Engineer: How does a helical binder grip a surface where greasy side chains sit among acidic and polar ones? That is the problem posed by this site on a PIN family toxin, part of a toxin-antitoxin system from Prosthecomicrobium hirschii.

The target: MIDPFLIDECLYPGLVGVANARGHHATHVVHRGLQGRRDEHLMPFILQGNFIFVTSNTRDFLRLYAREAIHPGLILFLPGNLDRDLQAEFFAIALDTVEAMDDLINKVVEVRSDRSVTIRTLSKG

The starting binder: MEELIRELREKLEMLRQLMERLERAIEKLRRAREEGESEEEIEELEDEVKVIAGKIRLLGRMIDRAMRKIAERIAAA

Folding the sequences together gives this model.
């Protein structure tokens, strides 16, 4: 069972449906009433709930996740300003990757503009 | 095989350290409640305990995975 996904405010809430259609639990920052929170204030929520976080806000979240010795995993869409259709495409690519993994603990999955995927380890230790 | 066992040992040491942090956080919370600290202080301490507990849960899954890899290597020999 893959951990639930939390989709960042910057991304289309309809991505929840993309995850659900493939049998995964997901929610969105707005649906949880977390909109407008500073990034660092989301981390306790993410860590308490074991959410795999999905965002295009690469720099800020890479910095925050690098401070954690253990975290549930991070999915990054590296291009900014993706429209809804492209976000769905990128998320589907990420899900294809994640479904082949045991889990994303301490991993970052990066989907690039050319649709290639990089999986790397990121943690304080 | 030596690599797998070393990795498991490192994770077990991390677990030991997180357990110590958890015990200290729980004791801080207990004292804060007994000494009548503010509701805000108590909530912050409760959040700290929950975050540490969450990390221990994730580490437990990493340890289980490491043990499964060792078992798979033995079966493949």
């Amino acid at each position: 069972m893959i951990d639930p996904f939390l989709i960042d405010e910057c991304l289309y809430p309809g991505l929840v449906g993309v995850a659900n259609a493939r049998g995964h639990h997901a929610t969105h920052v707005v649906h949880r009433g977390l909109q407008g929170r500073r990034d660092e204030h989301l981390m306790p929520f993410i860590l308490q709930g074991n959410f795999i976080f999905v965002t295009s806000n690469t720099r800020d979240f890479l910095r925050l996740y690098a401070r954690e010795a253990i975290h549930p995993g991070l999915i990054l869409f590296l291009p900014g300003n993706l429209d809804r259709d492209l976000q769905a495409e990128f998320f589907a690519i990420a899900l294809d990757t994640v479904e082949a993994m045991d889990d994303l603990i301490n991993k970052v999955v990066e989907v690039r503009s050319d649709r290639s995927v990089t999986i790397r380890t990121l943690s304080k230790g | 095989m030596e690599e797998l066992i070393r990795e498991l040992r490192e994770k077990l040491e991390m677990l030991r350290q997180l357990m110590e942090r958890l015990e200290r956080a729980i004791e801080k919370l207990r004292r804060a409640r007994e000494e009548g600290e503010s509701e805000e202080e108590i909530e912050e301490l409760e959040d700290e305990v929950k975050v540490i507990a969450g990390k221990i849960r994730l580490l437990g899954r990493m340890i289980d995975r490491a043990m499964r890899k060792i078992a798979e290597r033995i079966a493949a020999a």

Analyst: Burying nonpolar surface helps, but burying a polar group without a partner is costly. The binder faces the site mainly with its second helix. Every structure and outcome here comes from a model, with nothing measured in an assay.

Engineer: What happens with binder Asp47 to Trp, Arg57 to Tyr and Arg61 to Ile?

Analyst: A large predicted loss, with no reliable placement on the target. In the starting design, Asp47 and Arg57 only graze the target, while Arg61 pairs with its Asp3 and rests on its Ile105. Isoleucine cannot form that salt bridge, though the new aromatics may also contribute.

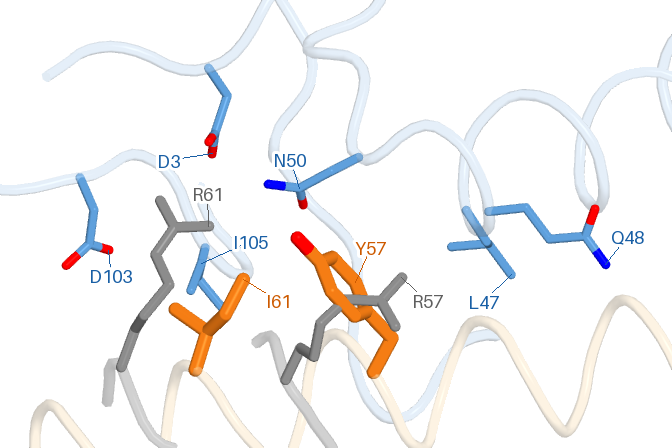
Arg61 to Ile and Arg57 to Tyr near target Asp3, Gln48 and Ile105, with old side chains gray, new ones orange and target residues blue. Only one of the repeated predictions is pictured each time, with dashes for its possible hydrogen bonds; the text follows the consensus of the predictions, so the two can differ.

Engineer: And Arg57 to Gln with Leu58 to Gln?

Analyst: Predicted affinity falls steeply, and the docking becomes uncertain. Leu58 normally nestles among target Asn50, Ile70, His71, Pro72 and Ile105. A polar amide probably suits that largely nonpolar patch poorly, but the replacements aren't separated.

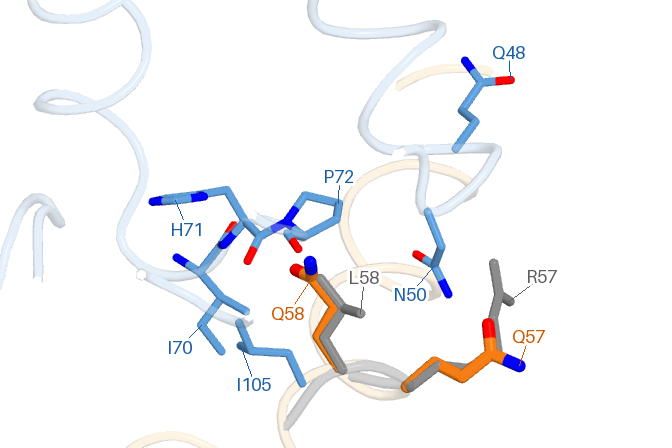
Leu58 to Gln and Arg57 to Gln, overlaid on the earlier pose near target Gln48, Ile70 and Pro72.

Engineer: What about Ala53 to Glu?

Analyst: It outperforms the start in silico and becomes the current lead. Neither side chain at this second-helix position touches the target steadily, so contacts don't explain the gain.

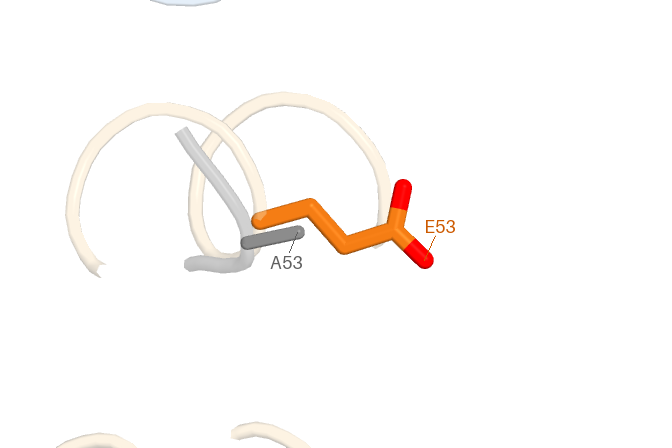
Ala53 to Glu, with no target residue close enough to draw.

Engineer: Suppose we add Leu12 to Gln, Val51 to Ser and Ile52 to Ala.

Analyst: Predicted binding improves, and all three carry forward. Positions 12 and 52 make no steady target contact. Val51 lies against target Pro44, Leu47 and Gln48, whereas Ser51 just brushes Pro44 and Leu47. Meanwhile, binder Asp47 and Lys50 reach Pro44, and Glu53 hydrogen-bonds to Gln48. Less bulk may let the helix settle differently, though no single replacement earns the credit.

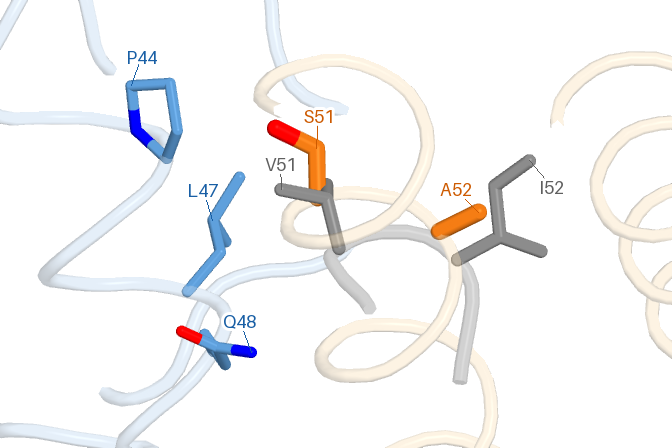
Val51 to Ser and Ile52 to Ala near target Pro44, Leu47 and Gln48.

Engineer: How do Lys55 to Phe, Leu58 to Ile and Met62 to Tyr fare?

Analyst: The mutant is far inferior by the score, with no dependable pose. In the current lead, Lys55 lies along target Leu47 and Ile70 and pairs with Glu68, while Met62 covers Ile70 and Ile105. Phenylalanine gives up the charge, and isoleucine and tyrosine may fit the nonpolar patch badly.

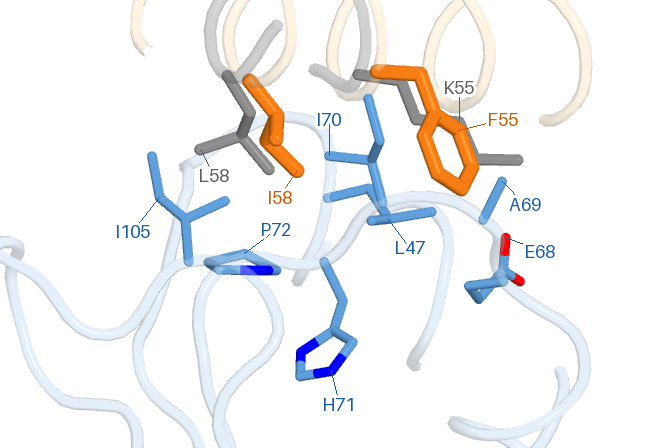
Leu58 to Ile and Lys55 to Phe, overlaid on the earlier pose near target Glu68, Ile70 and Pro72.

Engineer: What does Met14 to Gln do?

Analyst: Predicted binding is essentially unchanged, so methionine stays. This first-helix residue touches target Ile70 in the starting design, but has no steady contact in the current lead, and glutamine adds none.

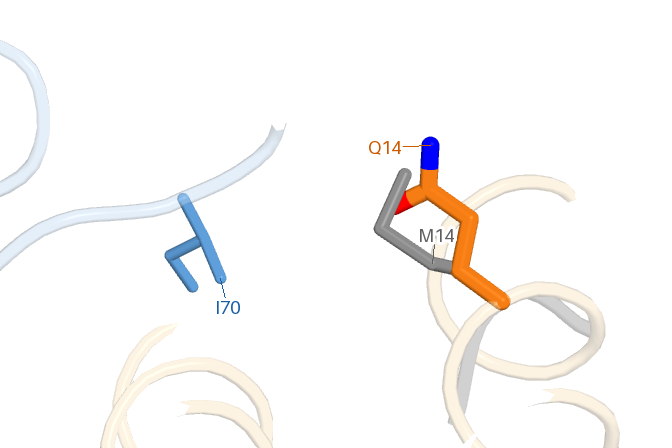
Met14 to Gln beside target Ile70.

Engineer: Take Asp47 to Glu, Arg57 to Gln and Leu58 to Val.

Analyst: They underperform badly in silico, and the binder finds no convincing position. In the current lead, Asp47 rests on target Pro44 and Arg57 hydrogen-bonds to the backbone of Gln48. Shorter glutamine may miss that bond, and valine may underfill leucine's space.

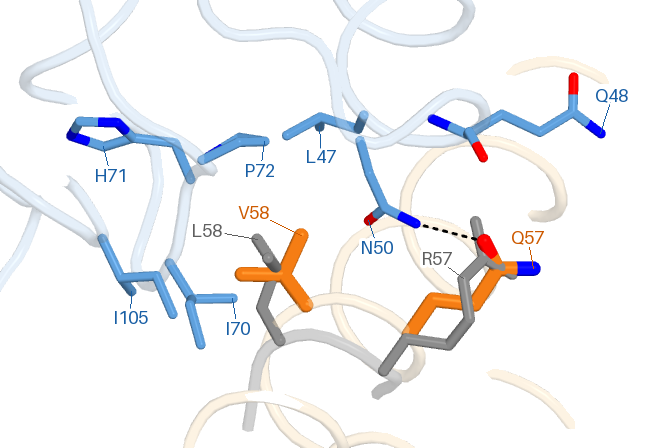
Leu58 to Val and Arg57 to Gln near target Gln48, Ile70 and Pro72.

Engineer: And Ser51 to Arg with Ala71 to Glu?

Analyst: A predicted loss. Arg51 gains packing against target Pro44 and Leu47 and a salt bridge to Glu68, but binder Lys55 loses its hold on Leu47. Arginine may crowd its neighbor, although Glu71, which has no steady target contact, could also matter. Extra contacts need not mean a better design.

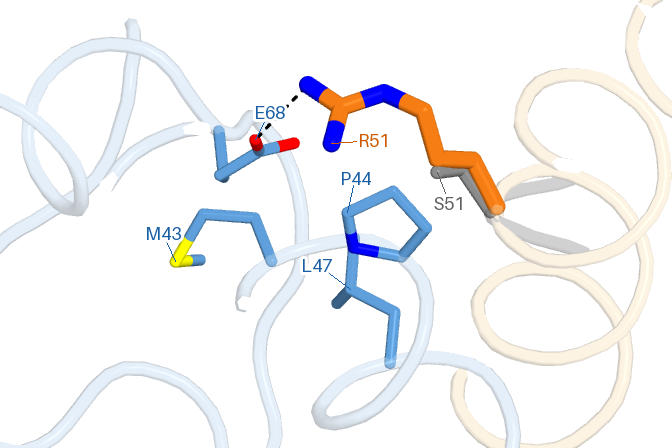
Ser51 to Arg near target Pro44, Leu47 and Glu68.

Engineer: What comes of Ile63 to Val?

Analyst: Predicted affinity holds level, and isoleucine is kept. Neither residue engages the target from this second-helix position. Binder Arg61 slips off target Ile105 at no evident cost.

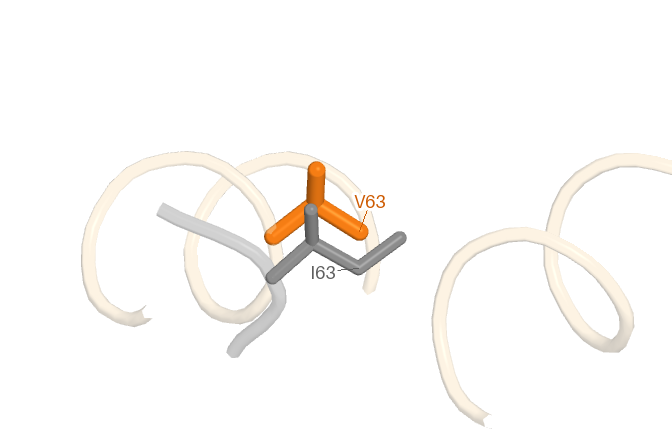
Ile63 to Val, with no target residue within drawing range.

Engineer: How about Ser51 to Asp and Lys55 to Ile?

Analyst: Predicted binding is sharply reduced, leaving no trustworthy pose. Isoleucine cannot keep Lys55's salt bridge to target Glu68, and aspartate puts a negative charge where serine skims nonpolar Pro44 and Leu47. Either could be responsible.

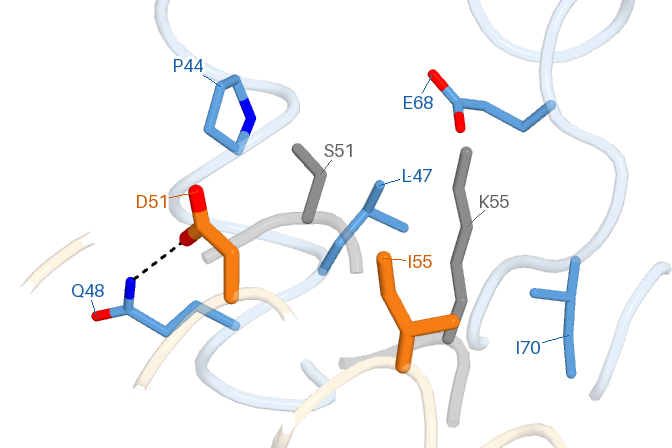
Lys55 to Ile and Ser51 to Asp near target Pro44, Leu47 and Glu68.

Engineer: What about Leu58 to Arg alone?

Analyst: A large predicted loss, and the model cannot place the binder with confidence. This isolates position 58. The patch around target Ile70, Pro72 and Ile105 apparently cannot accommodate a long, charged side chain in place of leucine.

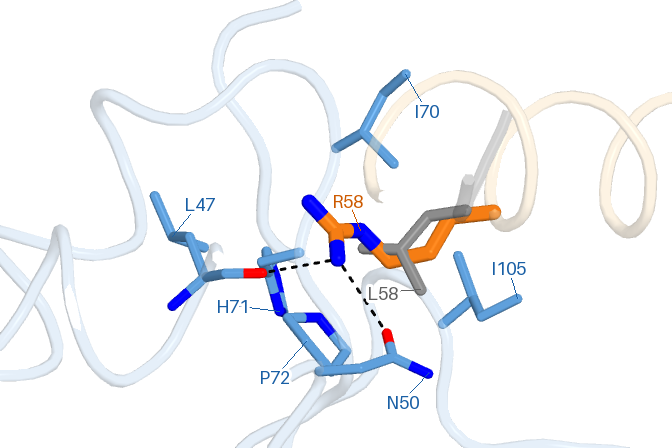
Leu58 to Arg among target Ile70, His71, Pro72 and Ile105.

Engineer: And Leu59 to Ala with Arg65 to Lys?

Analyst: This mutant is superior by the score and becomes the current lead. Lys65 preserves arginine's salt bridge to target Asp103, while Ala59 gives up most of leucine's contact with Ile70. Binder Met14 gains target Ala69, and Lys50 leaves Pro44. Trimming position 59 may let the first helix approach, but the replacements' separate effects are unknown.

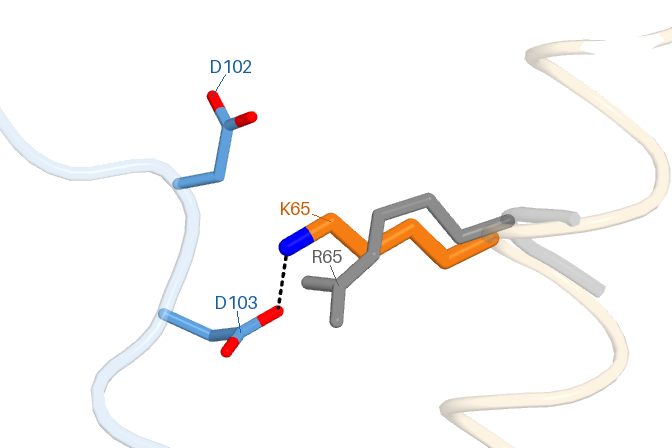
Arg65 to Lys beside target Asp102 and Asp103.

Engineer: Consider Arg57 to Ser, Leu58 to Phe and Ala59 to Ile.

Analyst: Predicted affinity drops a long way, and no clear pose emerges. Serine is probably too short for Arg57's bond to the target's Gln48 backbone, while phenylalanine and isoleucine both add bulk beside Ile70. Greasiness alone may not be enough here.

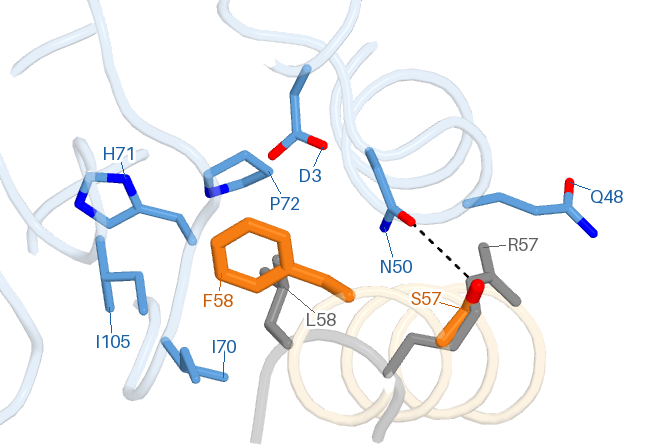
Leu58 to Phe and Arg57 to Ser near target Gln48, Ile70 and Pro72.

Engineer: What follows from Lys55 to Ala, Arg61 to Ile and Lys65 to Ile?

Analyst: A heavy predicted loss. The binder still docks, but its salt bridges to target Glu68, Asp3 and Asp103 vanish. Ala55 hardly reaches Ile70, while Ile61 and Ile65 merely lean on Ile105 and Asp103. Binder Met14 also leaves Ala69, and Gly54 loses its backbone hydrogen bond to Asn50. The charges likely matter as a group, since packing doesn't make up for them.

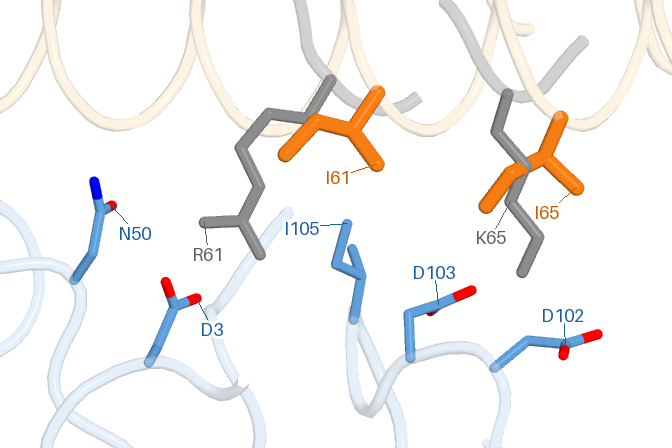
Arg61 to Ile and Lys65 to Ile near target Asp3, Asp103 and Ile105.

Engineer: And Leu45 to Ala?

Analyst: It performs about equally in silico and isn't adopted. This position, early in the second helix, has no steady target contact with either side chain.

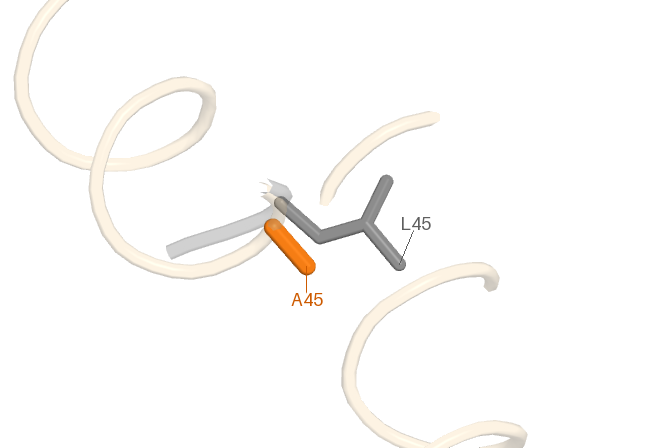
Leu45 to Ala, with no target residue near enough to show.

Engineer: What of Lys11 to Asn with Ala66 to Ser?

Analyst: There is no clear predicted change, so the current lead stands. These positions, one on each helix, stay off the interface. Binder Met62 loses contact with target Ile70, apparently without penalty.

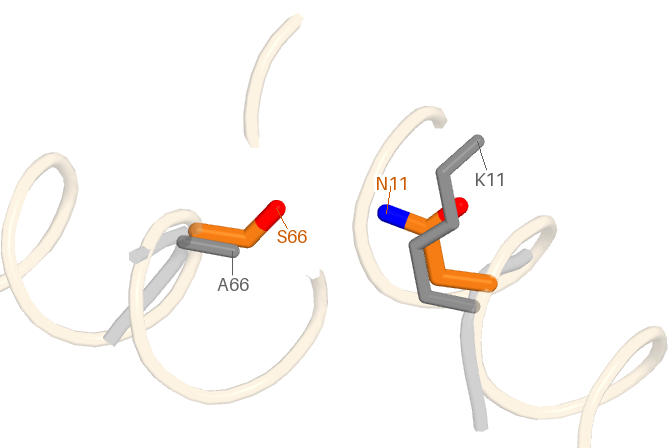
Lys11 to Asn and Ala66 to Ser, with no target residue close enough to draw.

Engineer: How do Lys55 to Ile, Leu58 to Glu and Lys65 to Ser compare?

Analyst: Predicted binding is greatly reduced, and the pose is unresolved. The mutant removes the partners of target Glu68 and Asp103 and puts an acid where leucine meets the nonpolar patch. Each plausibly hurts.

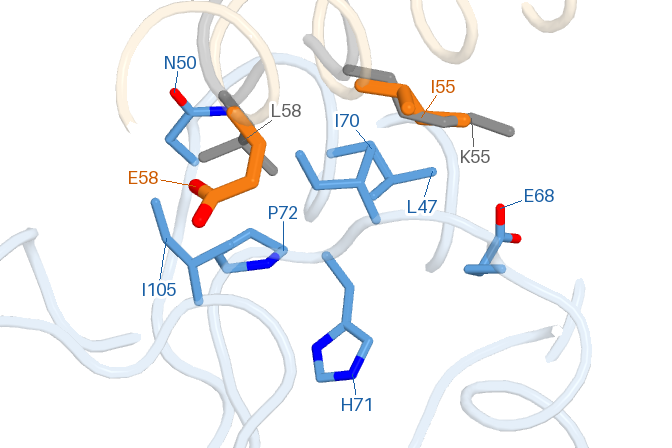
Leu58 to Glu and Lys55 to Ile, overlaid on the earlier pose near target Glu68, Ile70 and Pro72.

Engineer: And Met19 to Arg?

Analyst: Predicted affinity stays about the same, and methionine remains. Neither residue holds the target from this first-helix position. Binder Lys65 gains contact with target Asp102, to no apparent benefit.

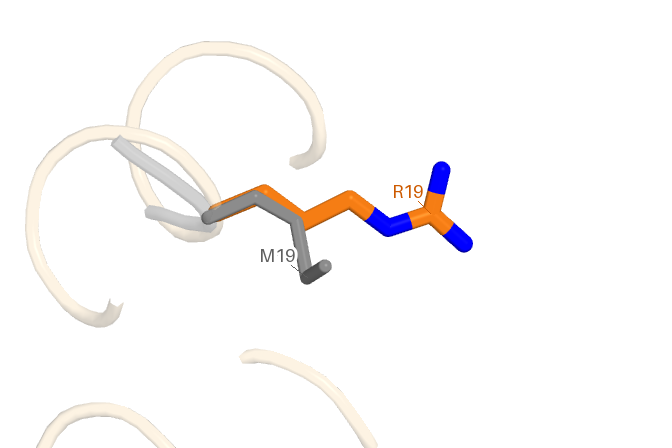
Met19 to Arg, with no target residue within drawing range.

Engineer: Which design is best overall?

Analyst: The one carrying Leu12 to Gln, Val51 to Ser, Ile52 to Ala, Ala53 to Glu, Leu59 to Ala and Arg65 to Lys. It far outperforms the start in silico, with a confidently predicted interface.

Its sequence: MEELIRELREKQEMLRQLMERLERAIEKLRRAREEGESEEEIEELEDEVKSAEGKIRLAGRMIDKAMRKIAERIAAA

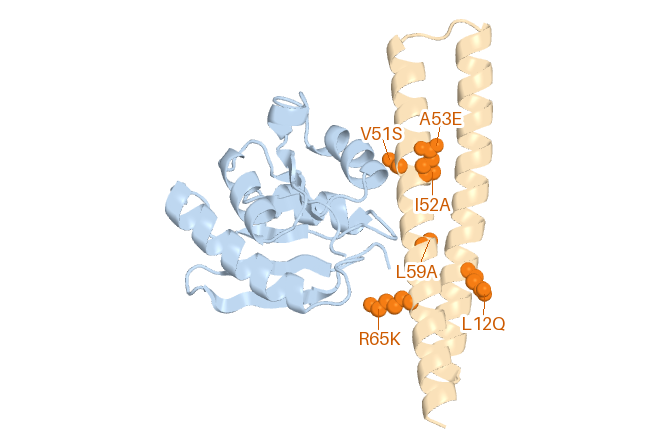
The final complex, with the target pale blue, the binder pale orange and side chains that differ from the start as orange spheres.

Engineer: So what does this target want from a binder?

Analyst: The predictions favor a nonpolar center ringed by positive charges. Binder Leu58 sits against target Ile70, His71, Pro72 and Ile105, supported by Met62 and Met14. Every mutant replacing Leu58 fares far worse, though only arginine is tested alone.

Around it, the predictions favor long, basic side chains: binder Lys55 for target Glu68, Arg61 for Asp3, lysine or arginine at 65 for Asp103, and Arg57 for the Gln48 backbone. That evidence comes from combined replacements. Binder Gly54 adds a backbone bond to Asn50, while Asp47 and Lys50 rest on Pro44 and Gln48.

Small residues at 51, 52 and 59 accompany predicted gains, and Glu53 helps for unclear reasons. The predictions argue against putting charge at 58, swapping the basic residues for nonpolar ones, and adding bulk at 51 just to make more contacts.